# Nanobody mutations at the interface with a cold shock domain protein

A histidine flanked by glutamates marks this site on the target, a cold shock domain-containing protein from Campylobacterales. It sits at the end of a strand, just before a short helix.

Target sequence: MTGQVIAFDNETNEGWILGKNNKKYSFHIGEWLSECKIVVGQKIYYEIEEDEARNIQVYKAIFSFRVDVCVVE

Starting nanobody: QVQLQESGGGLVQAGGSLRLSCAASGFTLSNYTVGWYRQAPGKEREFVAWITGYYGTNYADSVKGRFTISRDNAKNTVYLQMNSLKPEDTAVYYCARYDKVGGKRHYYWGQGTQVTVSS

Structure prediction before any mutation:
């Protein structure tokens, strides 16, 4: 599934994503499978388990599937 | 069998530095999100820092710019470098591993190491 980060609270280690299905899902930082910082607007792939986002990966570059496309700031 | 063993705590004057270590056994550290929490007397345990299995990091606002989490996969160990220490940093520091068991959040905890910052 695809979507983007819409919020992250670094004190609670919880974030929210908006899926392309227009549904919102929460996630714990431990589901973040990237070296990118968690930033609002970051485009992601994710799975749903127990109404939460799991195994979150960052979009790869179009010309190189090995390179994460990290949003900065 | 999962074990987390902290070390490196002690007494330090305000403005000083300490480096905490958390040696992991019973699992490969690089596959997990591991980090640090702390608990001051009379307070609840609070988040300090995480490092994810992919070297992503997160810090509590109160420690940003002063504390740095890092990992040595060869030694199966996570570190917390604490600089510019303040009396407010006085606490027992616990190493933690995040897990997802049946879709539910779970933490494994170490025994803790005392950090005392005197003014």
């Amino acid at each position: 599934m695809t979507g983007q980060v819409i919020a992250f609270d670094n004190e609670t280690n919880e974030g929210w994503i908006l899926g392309k299905n227009n549904k919102k899902y929460s996630f714990h930082i431990g589901e973040w499978l990237s070296e990118c910082k968690i930033v609002v607007g970051q485009k992601i792939y994710y799975e749903i388990e127990e109404d939460e986002a799991r195994n979150i990966q960052v979009y790869k570059a179009i010309f190189s599937f090995r390179v994460d496309v990290c949003v900065v700031e | 069998q999962v074990q987390l063993q902290e070390s490196g705590g002690g007494l330090v004057q305000a403005g000083g530095s300490l480096r905490l270590s958390c040696a992991a056994s019973g699992f490969t550290l690089s596959n997990y999100t591991v980090g640090w929490y702390r608990q001051a007397p009379g307070k609840e345990r609070e988040f300090v820092a995480w490092i994810t299995g992919y070297y992503g990091t997160n810090y509590a606002d109160s420690v940003k710019g002063r504390f740095t989490i890092s990992r040595d996969n060869a030694k199966n160990t996570v570190y917390l470098q604490m600089n510019s220490l303040k009396p407010e940093d006085t606490a027992v520091y616990y190493c933690a591993r995040y897990d997802k068991v049946g879709g539910k959040r779970h933490y494994y905890w170490g025994q803790g190491t005392q950090v005392t910052v005197s003014s």

All structures and outcomes here come from computer prediction, and none has been measured. Numbering is sequential along each chain and follows no antibody scheme.

At the start, the binder's CDR3 surrounds that histidine, H28, and reaches target E14, E31 and E52. CDR2 spans the target from F8, N10 and N13 across I29 to the loop at L33 and S34. Each trial makes one mutation in the baseline, meaning the best design so far.

## Trial 1: N58G

In this binder, N58G is predicted to reduce binding. N58 in CDR2 lies against target F8, N10 and I29, and hydrogen bonds to N13 and the N10 backbone. Glycine has no side chain to do either job, which probably explains why the variant has no reliable pose. N58 stays.

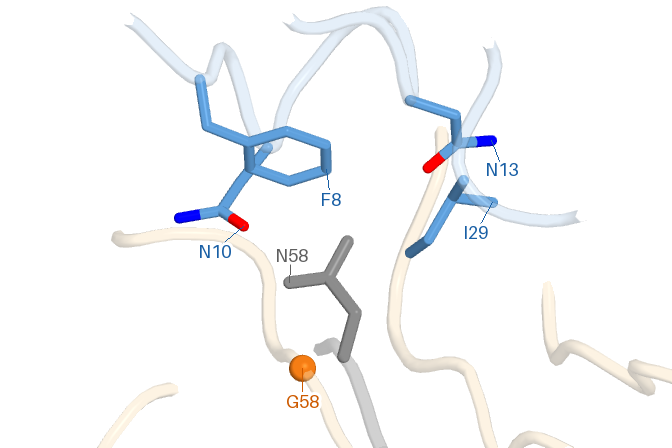
N58G, with the old side chain in gray, the new residue in orange and target F8, N10, N13 and I29 in blue. Throughout, dashed lines are the polar contacts of just the one model drawn; the discussion ignores those that don't recur across predictions.

## Trial 2: N58T

With N58T, modelled binding would probably be compromised. Threonine is polar, but it is shorter than asparagine and lacks the amide, so it may fail to bridge target N10 and N13. Its actual contacts are uncertain, and the baseline stands.

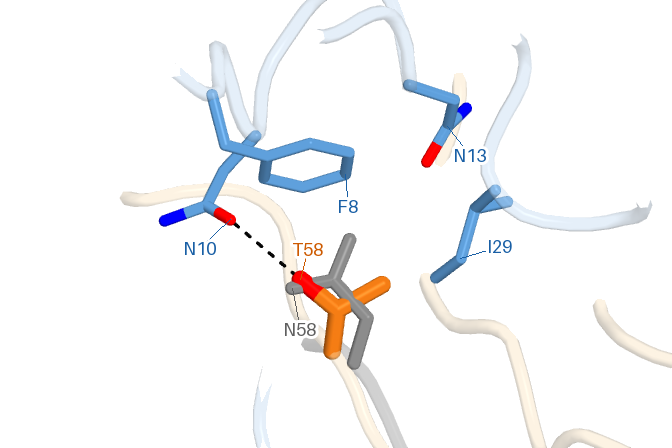
N58T beside target F8, N10, N13 and I29.

## Trial 3: Y54R

The predicted effect of Y54R is unfavorable for binding. Y54 in CDR2 rests on target L33 and S34, whereas the arginine variant cannot be placed with confidence. A flat ring plausibly covers this loop better than a flexible, charged chain. Y54 is retained.

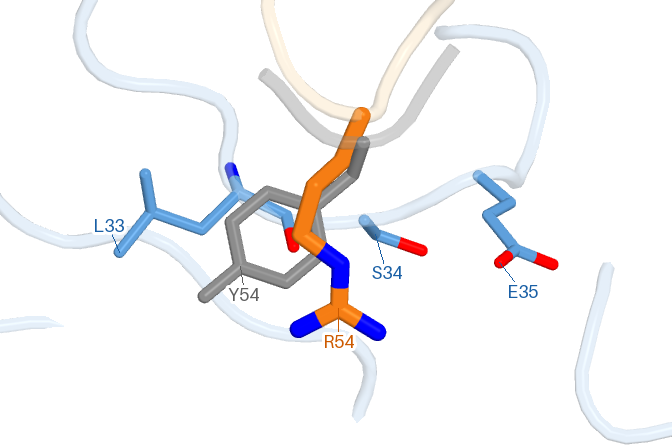
Y54R with target L33, S34 and E35.

## Trial 4: Y59G

Prediction places Y59G below the baseline. Y59 in CDR2 hydrogen bonds to target N10 through its backbone, which glycine could also do, so that contact does not explain the result. The variant's pose is uncertain, perhaps because glycine loosens the segment carrying binder N58. The mutation is dropped.

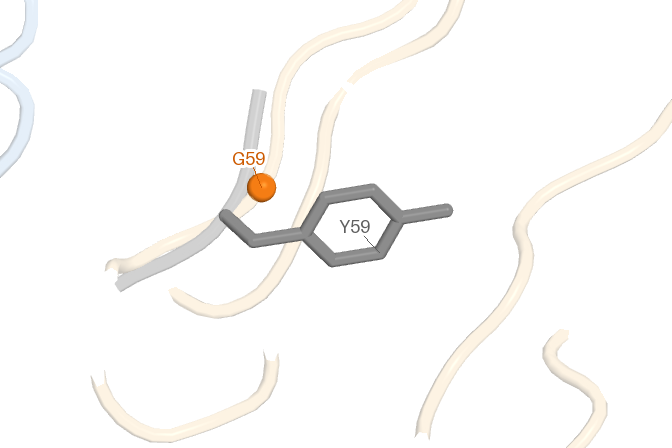
Y59G, with no target residue close enough to be drawn.

## Trial 5: Y55N

In this binder, Y55N is predicted to boost binding. Y55 in CDR2 only grazes target E35, and the asparagine makes no lasting contact. Elsewhere, binder K100 gains packing against target E31. Removing a bulky, little-used ring may let the binder settle better, though the local contacts offer no clear explanation. Y55N joins the baseline.

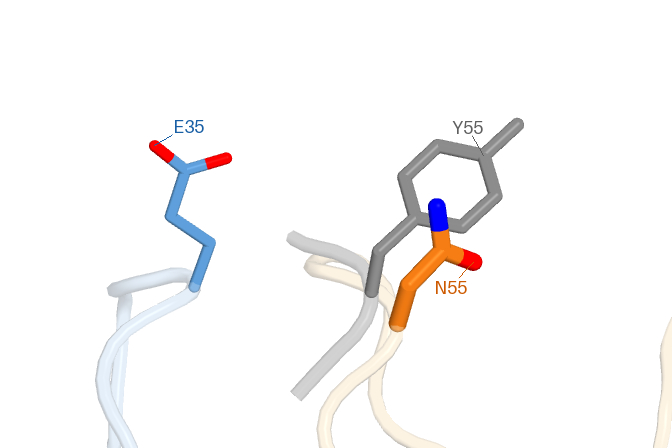
Y55N near target E35.

## Trial 6: Y98I

With Y98I, modelled binding would probably be severely compromised. Y98 in CDR3 lies against target H28, G30 and E31 and hydrogen bonds to E31. Isoleucine has neither the ring nor the hydroxyl, a likely reason that no dependable pose emerges. Y98 stays.

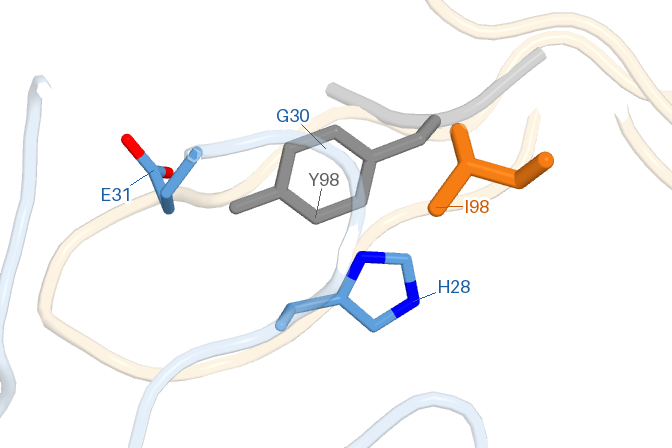
Y98I laid onto the earlier design's pose, with target H28, G30 and E31.

## Trial 7: Y98W

The computed effect of Y98W is unfavorable for binding. The loss is smaller than with isoleucine, suggesting that an aromatic face has value beside target H28 and G30. The pose is uncertain, but the larger ring may fit poorly, and it has no hydroxyl to offer E31. The baseline is unchanged.

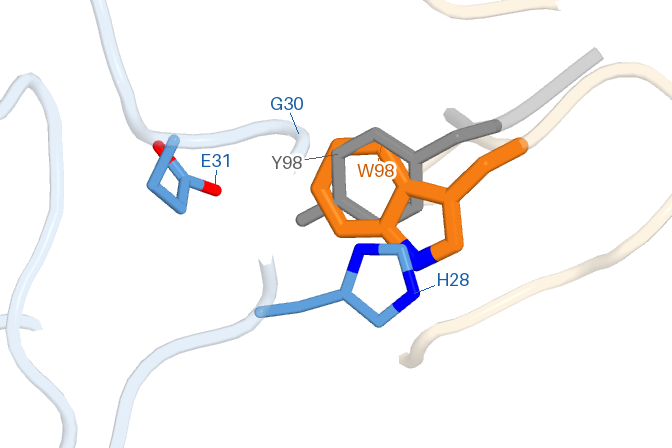
Y98W with target H28, G30 and E31.

## Trial 8: Y98T

Modelling ranks Y98T far below the baseline and gives it no trustworthy pose. Threonine has a hydroxyl, but its side chain is probably too short to reach target E31 or cover H28 and G30 as tyrosine does. It is set aside.

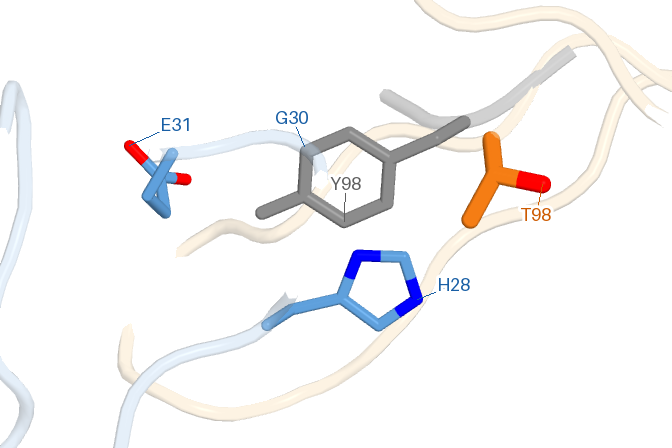
Y98T laid onto the earlier design's pose, beside target H28, G30 and E31.

## Trial 9: K100R

In this binder, K100R is predicted to boost binding greatly. K100 in CDR3 packs and forms a salt bridge with target E31, and hydrogen bonds to the target's N55. Arginine forms salt bridges with target E31, E49 and E52, hydrogen bonds to the E49 backbone, and leans on R54 despite their like charges. Its broad guanidinium group can engage several acceptors at once, which likely suits this acidic cluster.

Other contacts shift too. Binder Y54 now touches target E35, binder Y107 packs against H28, and binder R105 gains a hydrogen bond to S26 while losing its packing on E14. K100R is carried forward with Y55N.

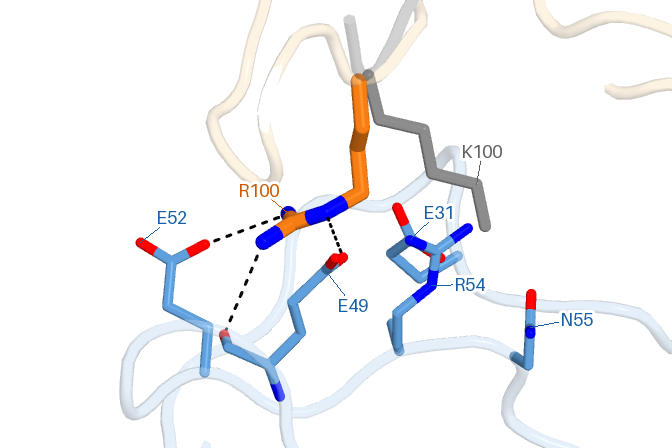
K100R among target E31, E49, E52, R54 and N55.

## Trial 10: W50H

With W50H, computed binding would probably be badly compromised. W50 in CDR2 spreads over target N13, H28 and I29. The smaller, more polar histidine presumably cannot cover that surface, and the variant finds no convincing placement. W50 stays.

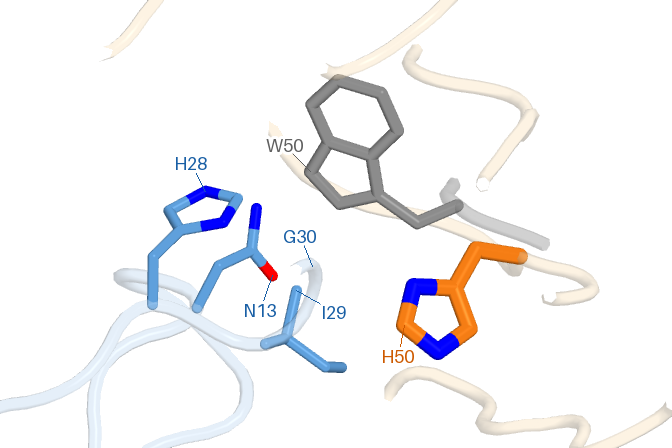
W50H with target N13, H28, I29 and G30.

## Trial 11: Y54K

The expected effect of Y54K is unfavorable for binding. Lysine keeps the tyrosine's contacts with target L33 and S34 but loses E35, forming no salt bridge despite the opposite charge. Together with Y54R, this suggests that ring packing matters more here than positive charge. The baseline keeps Y54.

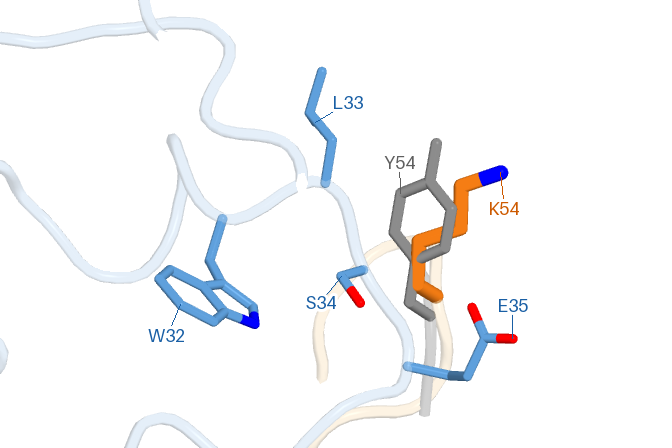
Y54K along target W32, L33, S34 and E35.

## Trial 12: Y98L

Prediction puts Y98L far below the baseline, with its pose unresolved. Leucine lacks the beta branch of isoleucine and threonine yet also fares badly. The shared problem is therefore more likely the missing ring against target H28, G30 and E31. Y98 remains.

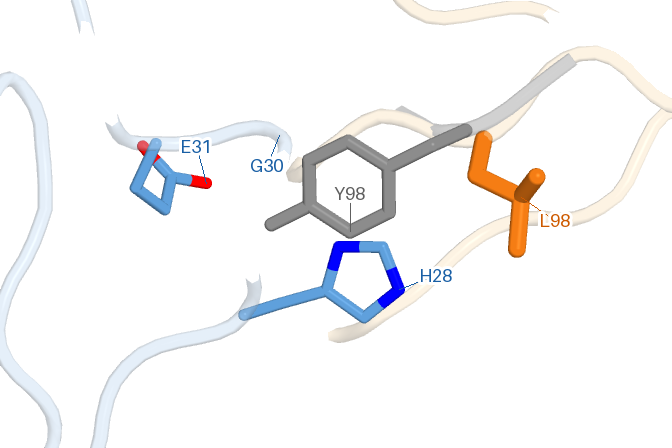
Y98L laid onto the earlier design's pose, near target H28, G30 and E31.

## Trial 13: R105L

In this binder, R105L is predicted to reduce binding sharply. R105 in CDR3 forms salt bridges with target E14 and E52, hydrogen bonds to S26 and rests against H28. Leucine can supply none of the polar interactions, which probably accounts for the lack of a reliable pose. R105 stays.

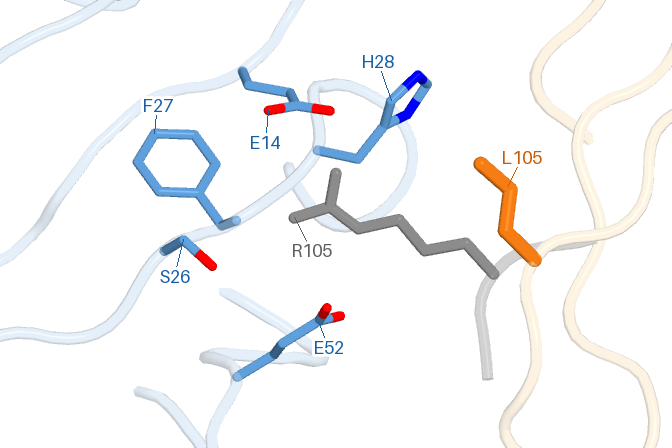
R105L with target E14, S26, F27, H28 and E52.

## Trial 14: G56V

With G56V, modelled binding would probably be improved. G56 in CDR2 has no consistent contact with the target, while valine packs against E35. The added surface at this loop appears to outweigh the loss of contact between binder N58 and target I29. G56V joins Y55N and K100R in the baseline.

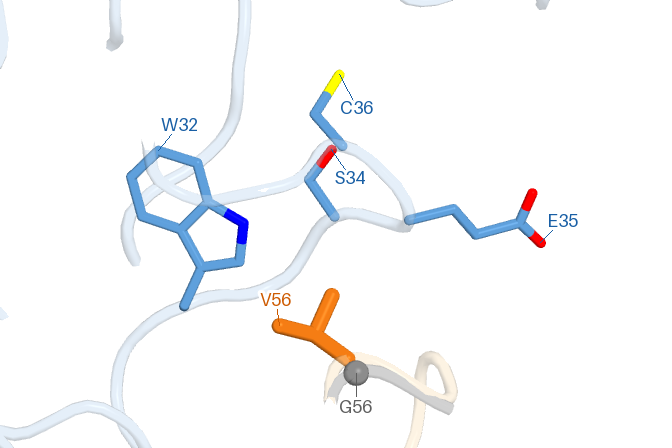
G56V beside target W32, S34, E35 and C36.

## Trial 15: Y98F

The predicted effect of Y98F is unfavorable for binding. Phenylalanine preserves the packing against target H28, G30 and E31 but cannot hydrogen bond to E31. Binder R100 loses its bonds to target E49 and picks up a salt bridge to E31, a contact that comes and goes between designs. Binder R105 also loses its hydrogen bond to target S26.

Since only the hydroxyl is removed, that group seems to help organize the neighboring polar contacts as well as making its own. Y98 is kept.

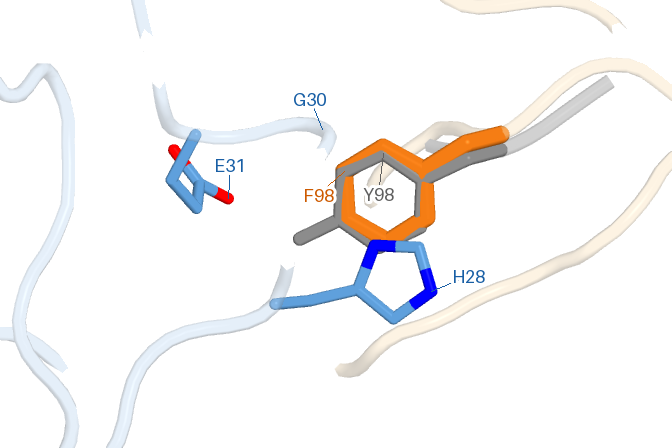
Y98F with target H28, G30 and E31.

## Trial 16: T33H

Modelling places T33H far below the baseline. T33 in CDR1 sits against target G30, and histidine keeps that contact while adding a hydrogen bond to the G30 backbone. Binder F47 and R105 gain packing on target E11 and E14, respectively, and binder R100 gains a salt bridge to E31.

These gains do not explain the outcome. The larger side chain may be strained so close to the helix, but that is conjecture. T33 stays.

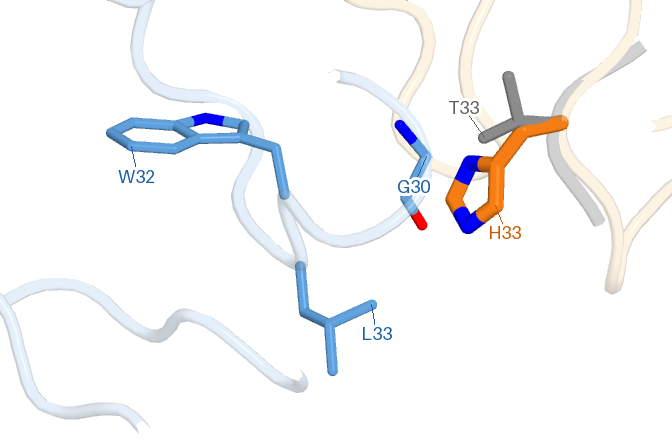
T33H near target G30, W32 and L33.

## Y55N, G56V and K100R together

The best design overall carries these three mutations. It ranks far above the start in predicted binding, and its interface is modelled with confidence.

Final sequence: QVQLQESGGGLVQAGGSLRLSCAASGFTLSNYTVGWYRQAPGKEREFVAWITGYNVTNYADSVKGRFTISRDNAKNTVYLQMNSLKPEDTAVYYCARYDRVGGKRHYYWGQGTQVTVSS

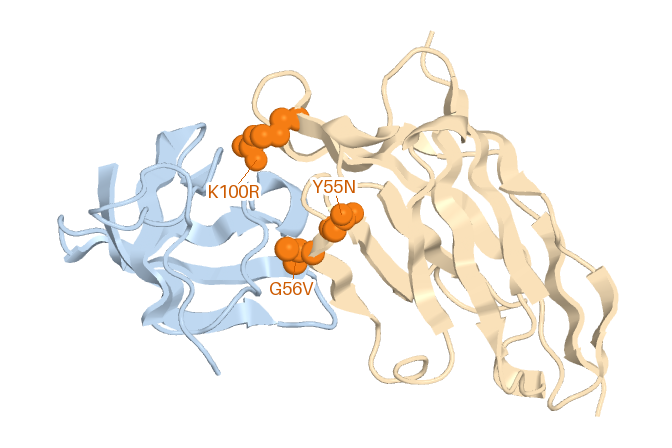
The whole final complex, with the target in pale blue, the binder in pale orange and the side chains that differ from the start as orange spheres.

## What this target wants from a binder

In CDR3, the predictions favor arginine at binder positions 100 and 105, facing target E14, E49 and E52. They also favor tyrosine at 98, with its ring against target H28 and G30 and its hydroxyl on E31. Other aromatics tried there cost predicted binding, and the nonaromatic residues cost much more.

In CDR2, they favor a broad tryptophan at 50 over target N13, H28 and I29, and an asparagine amide at 58 for N10 and N13. Along the target's L33 to E35 loop, the preferred binder residues are tyrosine at 54, asparagine rather than tyrosine at 55, and a compact valine at 56.

The predictions argue against positive charge at binder position 54, glycine or threonine at 58, glycine at 59, leucine at 105, and histidine at 33 or 50.